Target, the hemerythrin HHE cation binding domain-containing protein from Maricaulis (possibly just one domain of it): MFQDVDAFDHDEQALFSALDTALQDGLASPTGRSAYHRAMAALDQLVEDREERLYSPLAADPLTRDYISRLDGQIHGVSGRIDILRTHIELGLMSASENHADLDASLLRLVRQLRARFRREAVLIPVYAGWLDRSANLTEAAL

Starting nanobody (VHH), 113 residues: DVQLQASGGGSVQAGGSLRLSCVASQNISYSSRQGWYRQVPGSQRERVALIRVINITHAGSVEGRFTISRDNAKNSIYLQMNNLKPEDSAVYYCRALWLLAYWGQGTQVTVSS

The two are predicted to dock like this:
């Protein structure tokens, strides 16, 4: 139960550690590019894992589903900006003629958007913990 | 809030082609993950093709035959299905992911031998 909450926080910290390495080393360098690609793979997995294990259960629960729906609506704009920035960076990394200063600027903006996204999602961790407690109590009562 | 409408299914002979379309009610440009899934009655829904930013992943059983694409101006994703086989018969669903996953209602694909 608490291990799932700790795993979500650990995965988020791993994502931003890789992003910080990519910013520090720059996308012109192999280590910067490698760190960027590690970060994007971690992001893709984290978003899928959170939808399955955190968000979908809360959206199915009558006590929390309106709250989840409003948060989802708030995320749509940020998600669009994130995807535009990822597209720009990744297409630029495939081009031999791309200006790496522009890609590094886009990476900084991407990191800012990702921090904004995960700050909005962080309020769900206590809500999830409450959901776990209610689910455990209902199961014991039925026995 | 976000509604997805899948279409383009139908009946076709083995070796034929179909193009599925999925139109969203809101801008889905570059949601975290978009894709196509399929389900045969009595089985779990299986992943067919995914698109994230510029990365494309296909299930091994459809690799080389199916192509996913996206048109952001039309809020649409597509699945081009070539060299169809009877085992491709299923209900095909489109999906877009932000915080929550949004699913289309599905479109039936039937491939006769």

The site lies on the target's helices. It combines acidic residues (D44, E48, E51, D72, D83) with nonpolar surface (V47, Y55, A59, I68, L71). In the starting nanobody, L99 and L100 of CDR3 lie against target Y55 and its surroundings, R33, R52 and R95 form salt bridges with target acids, and CDR2 reaches the stretch from target R86 to L91. Numbering runs sequentially along each chain, with no antibody scheme.

All structures and binding outcomes here are computational predictions, and none is an experimental measurement. Each trial swaps nanobody residues in the reference, meaning the best design so far, and is compared with it.

Trial 1 is V53A, in CDR2, and predicted binding is stronger. The valine rests against target R86 and T87, whereas the alanine only grazes target D83, T87 and E90. Less contact does not readily explain a gain, though a small side chain may sit more easily among these polar residues. V53A enters the reference.

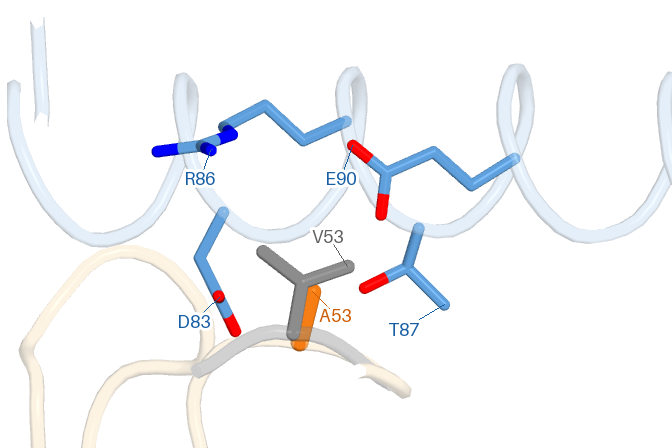
V53A beside target D83, R86, T87 and E90, with the old side chain gray, the new one orange and the target's residues blue. Throughout, dashed lines are the polar contacts of just the one model drawn; the discussion ignores those that don't recur across predictions.

Trial 2, S31Y+L100H, scores far below the reference. S31 in CDR1 makes only glancing contact with target D83, but L100 in CDR3 lies against target Y55, A59, I68 and D72 and hydrogen-bonds to D72 through its backbone. The variant has no reliable modelled pose, so its contacts cannot be read. Polar histidine plausibly suits that largely nonpolar patch poorly, although the bulky tyrosine could also be responsible. Neither swap is kept.

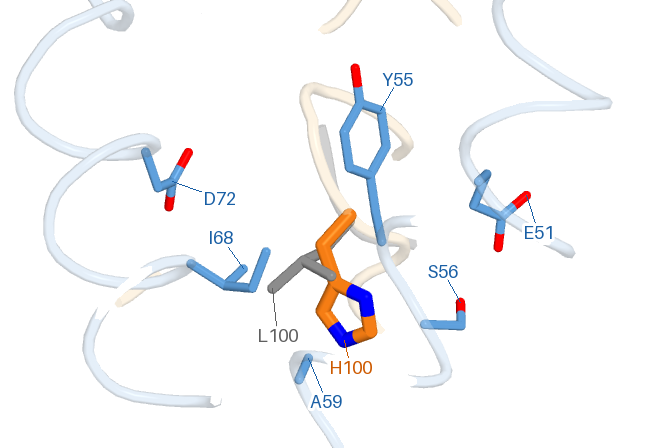
L100H with target Y55, A59, I68 and D72.

In trial 3, R33K+L100E, predicted binding is much weaker. Again no dependable pose emerges. R33 in CDR1 forms a salt bridge with target E48 in the reference, and lysine retains the charge needed for that. Glutamate at 100 would bring a negative charge to a nonpolar patch flanked by target D72, making it the likelier culprit, but the pair does not separate the effects. Both are dropped.

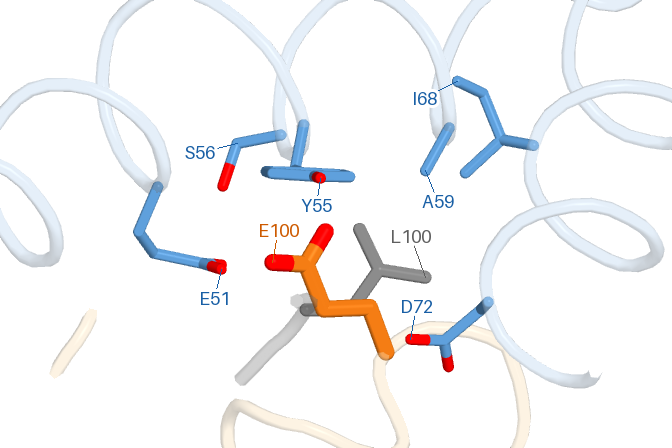
L100E with target E51, Y55, A59, I68 and D72.

Trial 4 combines S31P+R33Q in CDR1, with a large positive predicted effect. Q33 replaces the salt bridge to target E48 with a neutral hydrogen bond, and P31 only brushes target S79 and D83. Their neighbors gain more: nanobody S29 hydrogen-bonds to the backbone of target H76, and the backbones of nanobody Y30 and S32 bond to target S79. Proline restricts the backbone and may hold the loop in a suitable shape, while the shorter glutamine may let it settle closer. The gain belongs to the pair, and both swaps are carried forward.

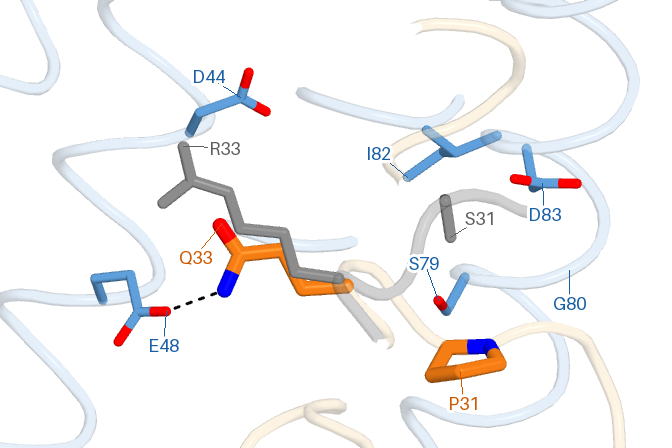
S31P+R33Q near target D44, E48, S79 and D83.

Trial 5, S32T in CDR1, leaves predicted binding essentially unchanged. Threonine preserves the serine's hydrogen bond to target R117 and adds packing against target V47, but the backbone bonds from nanobody positions 30 and 32 to target S79 disappear. Gain and loss may cancel. The reference keeps S32.

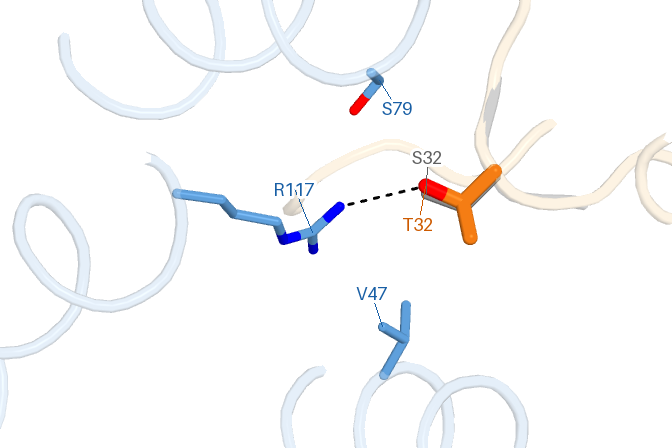
S32T with target V47, S79 and R117.

With P31Y in trial 6, predicted binding is reduced. Despite its size, the tyrosine does no more than skim target D83. Nanobody S29 loses its bond to target H76, and nanobody Y30 loses both its bond to target S79 and its packing on D83. Nanobody W98 gains contact with target I75 and S79, evidently too little to compensate. This suggests that proline matters through the shape of CDR1, and P31 stays.

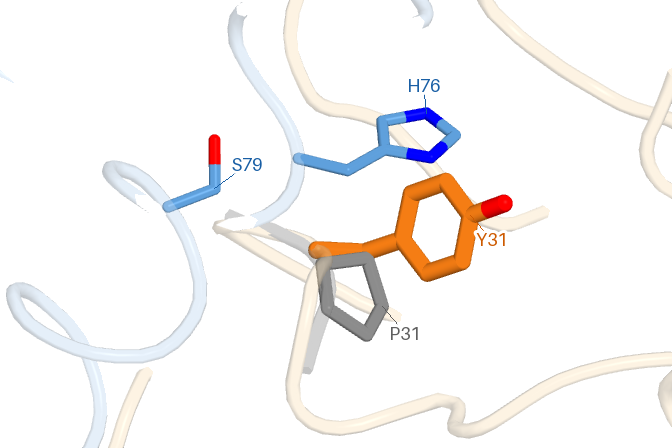
P31Y near target H76 and S79.

Trial 7 makes the CDR3 swap L99N and scores below the reference. Leucine nestles among target Y55, L71, D72, I75 and E121. Asparagine retains Y55, I75 and the backbone bond to D72, and adds hydrogen bonds to target D72 and R117, but it gives up L71 and E121. Other contacts go too, including nanobody L100 with target A59 and the salt bridge from framework R70 to target D83. New polar bonds apparently cannot replace a leucine's fit in this partly nonpolar pocket, so L99 remains.

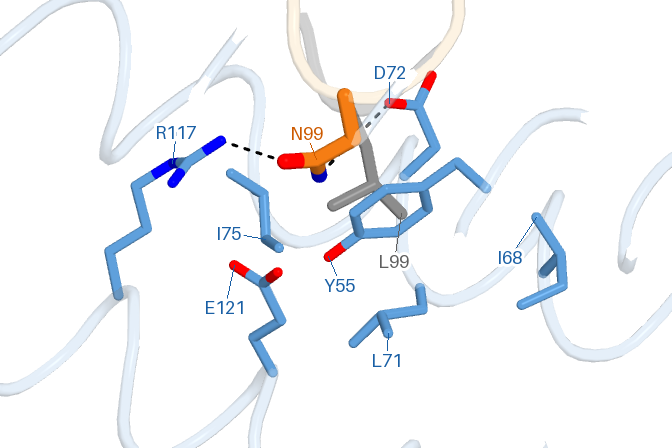
L99N among target Y55, L71, D72, I75, R117 and E121.

For W98R, the CDR3 swap of trial 8, predicted binding is about the same. Tryptophan leans on target H76 and bonds to target R117 through its backbone. Arginine keeps both contacts, extends along target I75 and S79, and forms a salt bridge with target D72. Possibly offsetting this, nanobody S29 and S32 lose their bonds to target H76 and S79, and nanobody L100 leaves target A59. The swap is not adopted.

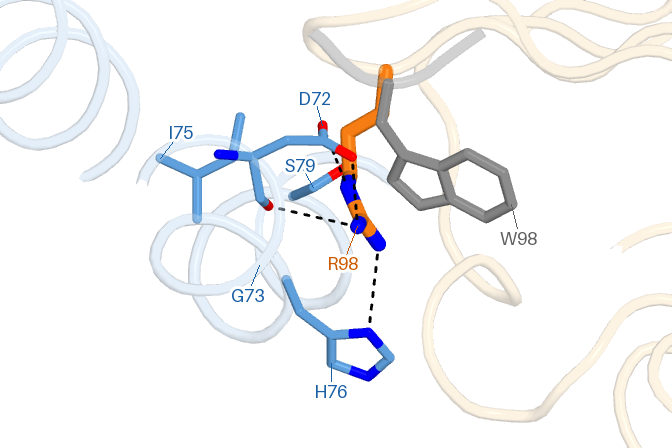
W98R with target D72, I75, H76 and S79.

Trial 9 is Q33K+Y102H, and the predicted effect is negative. In CDR1, lysine restores a salt bridge to target E48, while nanobody S29 loses its bond to target H76. In CDR3, histidine hydrogen-bonds to target D72 as tyrosine does, but without the tyrosine's packing there. Either swap could carry the cost; the regained salt bridge is at least not enough to put the pair ahead. The reference is unchanged.

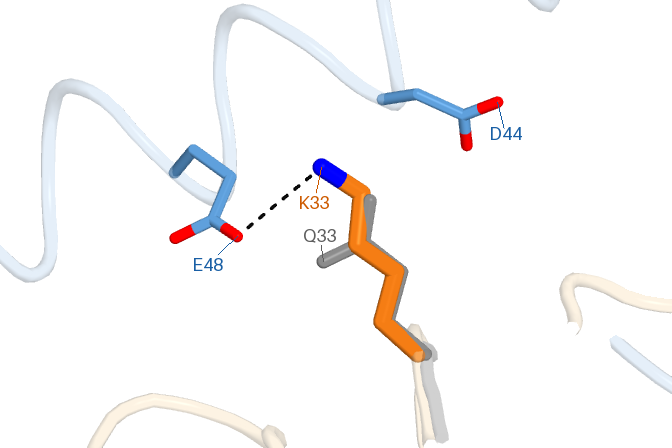
Q33K facing target D44 and E48.

Predicted binding is weaker in trial 10, S29H+W98M. In CDR1, histidine gives up the serine's bond to target H76 and finds no lasting contact. In CDR3, methionine still touches target H76, but the backbone bond to target R117 is lost. Nanobody Y30 and S32 also stop bonding to target S79, and Y30 comes away from target D83. A loosened CDR1 could explain the result, though it cannot be assigned to either swap. Both are discarded.

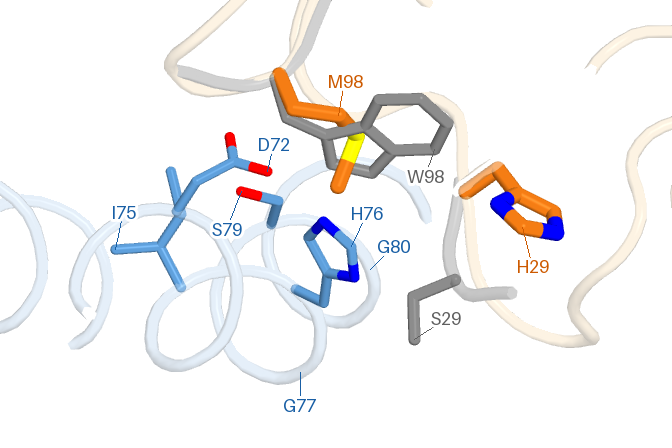
S29H+W98M near target D72, I75, H76, S79 and G80.

Trial 11, S29G, scores level with the reference. Glycine cannot make the serine's side-chain bond to the backbone of target H76 and only grazes target H76 and G80, while neighboring nanobody I28 moves against H76. That bond therefore looks dispensable, or easily replaced by packing. S29 stays.

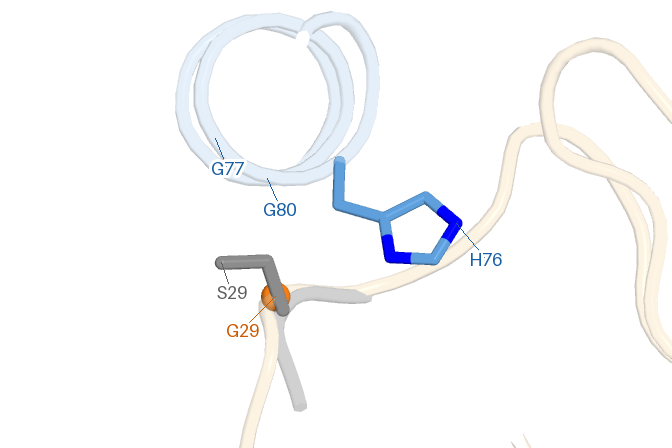
S29G beside target H76, G77 and G80.

A101P in CDR3, trial 12, has no clear predicted effect. Proline rests on target E51 just as alanine does. Nanobody Y30 gains a backbone-to-backbone bond with target G80, while nanobody R95 and L97 lose contact with target E48 and nanobody W98 loses its bond to target R117. The ring seems tolerated without offering a net benefit, and A101 is retained.

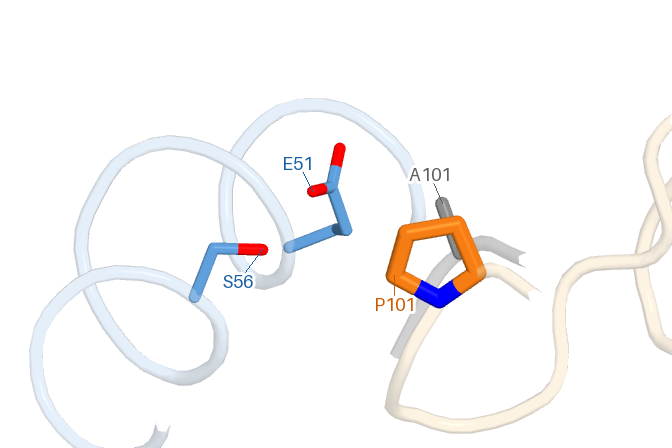
A101P with target E51 and S56.

Trial 13 is S32H, and predicted binding is improved. Histidine gives up the serine's bond to target R117 but packs against target L43, D44 and V47, hydrogen-bonds to D44 and preserves the backbone bond to target S79. Nanobody Y30 gains the backbone bond with target G80, and nanobody S29 loses its bond to target H76. A modest ring with polar nitrogens seems well suited to a spot where nonpolar side chains adjoin an acid. S32H joins the reference.

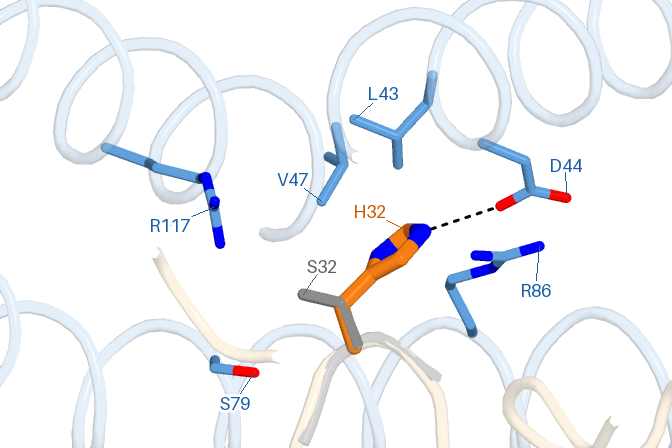
S32H among target L43, D44, V47, S79 and R117.

In trial 14, R52F+L99F, predicted binding is sharply reduced. In CDR2, F52 still touches target D44 but cannot form the arginine's salt bridge. In CDR3, F99 keeps most of the leucine's contacts, exchanging target I68 for L124. CDR1 also loses its backbone bonds to target S79 and G80. The missing charge pair, a bulkier residue at 99 shifting the nanobody, or both could be responsible. Neither swap is taken up.

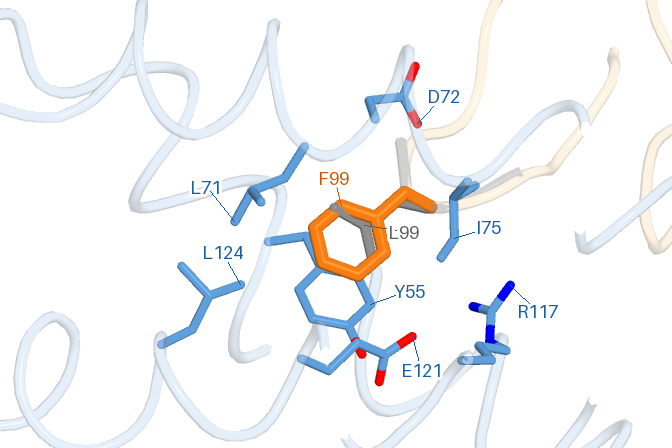
L99F among target Y55, L71, D72, I75, E121 and L124.

Trial 15, R95N in CDR3, leaves predicted binding much as it was. Arginine forms salt bridges with target E48 and E51, whereas asparagine makes no stable contact with the target. Nanobody R52 picks up a salt bridge with E48 and nanobody Q33 packs against it, which may explain why the loss costs so little. R95 is kept.

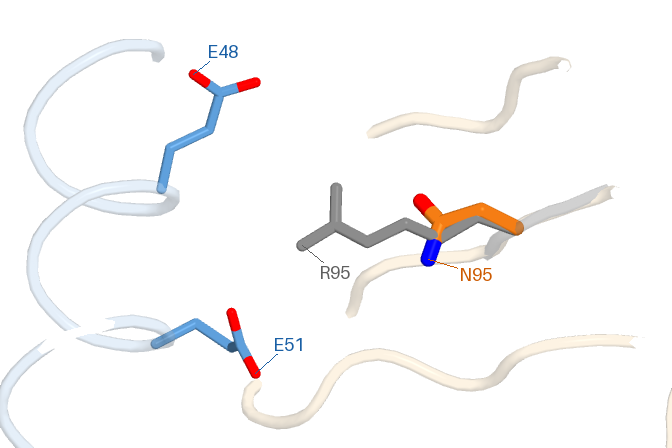
R95N opposite target E48 and E51.

With S29I in trial 16, predicted binding is again about the same. The serine now only brushes target H76, G77 and G80. Isoleucine makes firmer contact with H76 and G77, but the bond between nanobody Y30 and target G80 disappears. As with glycine, the position seems to have little influence, and the reference stands.

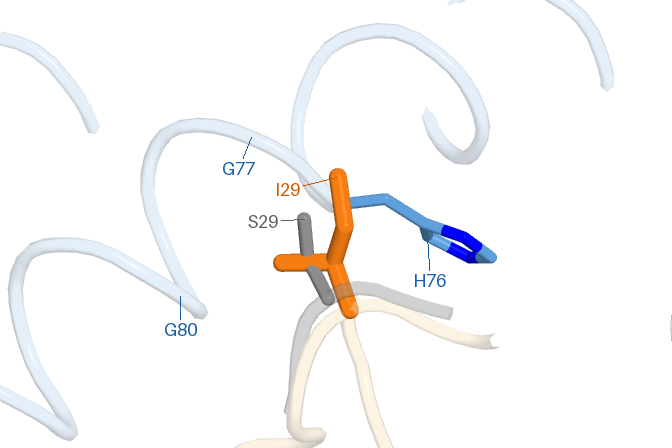
S29I beside target H76, G77 and G80.

Trial 17, H32W, scores far below the reference. Tryptophan covers target L43, D44 and V47 and also reaches I82, but loses the hydrogen bond to D44 and the backbone bond to target S79. Nanobody Y30 loses its bond to S79 as well, and nanobody L99 leaves target I68. Since serine, threonine and histidine are all accommodated, the larger ring probably pushes CDR1 out of place. H32 stays.

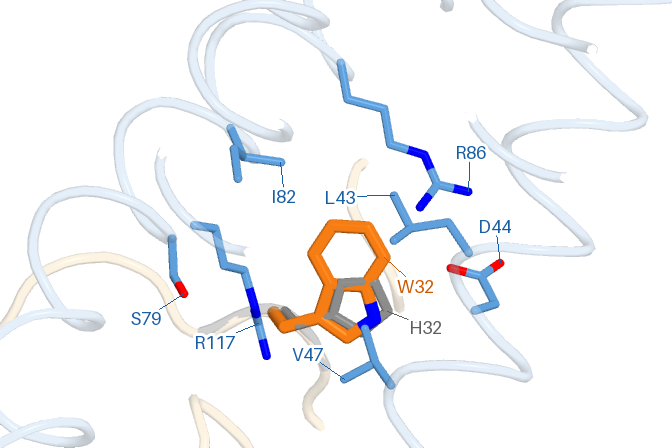
H32W among target L43, D44, V47, S79 and I82.

The predicted effect of P31T in trial 18 is negative. Threonine, like proline, has hardly any contact with the target, yet nanobody Y30 and H32 lose their backbone bonds to target S79, and framework R70 loses its salt bridge with target D83. The resemblance to P31Y supports the inference that proline positions its neighbors. The swap is rejected.

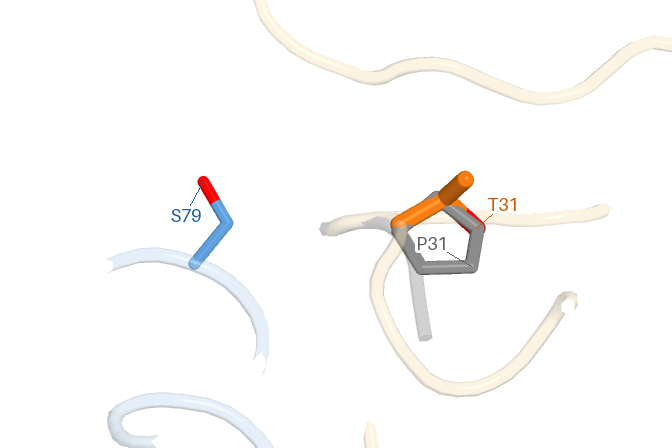
P31T near target S79.

The best design overall comes from trial 13 and carries S31P+S32H+R33Q+V53A. Its predicted binding is far stronger than that of the starting nanobody, and its interface is modelled with confidence.

Final nanobody: DVQLQASGGGSVQAGGSLRLSCVASQNISYPHQQGWYRQVPGSQRERVALIRAINITHAGSVEGRFTISRDNAKNSIYLQMNNLKPEDSAVYYCRALWLLAYWGQGTQVTVSS

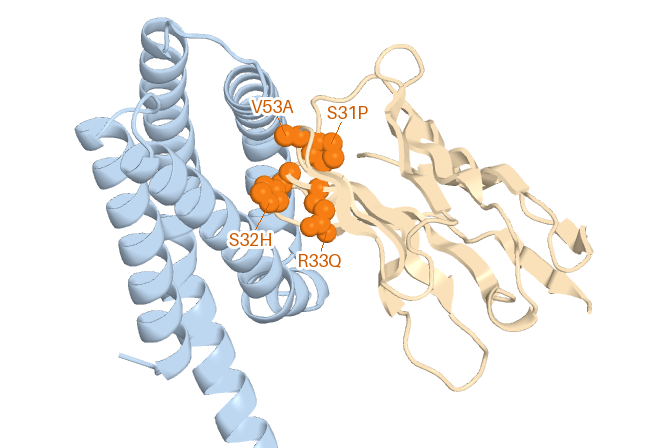
The final complex, with the target pale blue, the nanobody pale orange and the side chains that differ from the start as orange spheres.

Against this target, the predictions favor a CDR1 whose backbone lies along target S79 and G80. Proline at nanobody position 31 appears to support that shape better than tyrosine or threonine. Position 32 does best with histidine, which both covers target L43 and V47 and bonds to D44; tryptophan appears too large. Q33 supplies a neutral hydrogen bond to target E48, though its benefit is seen only together with P31.

In CDR3, the predictions favor leucines at 99 and 100, packed around target Y55 and I68 with their backbones bonded to D72. Asparagine at 99 is to be avoided. Phenylalanine at 99 and histidine or glutamate at 100 are suspect, although each appears only in a paired swap. The same caution applies to replacing nanobody R52, which pairs with target D44, or Y102, which packs on and bonds to target D72. In CDR2, alanine is preferred to valine at 53, beside I54 resting on target T87, E90 and L91.

Nanobody positions 29, 95, 98 and 101 each accept at least one substitution with little predicted change. Although the site is acidic, an extra salt bridge or more packing does not by itself improve predicted binding. The favored side chains are those that fit their local patch while leaving CDR1 and the CDR3 leucines in place.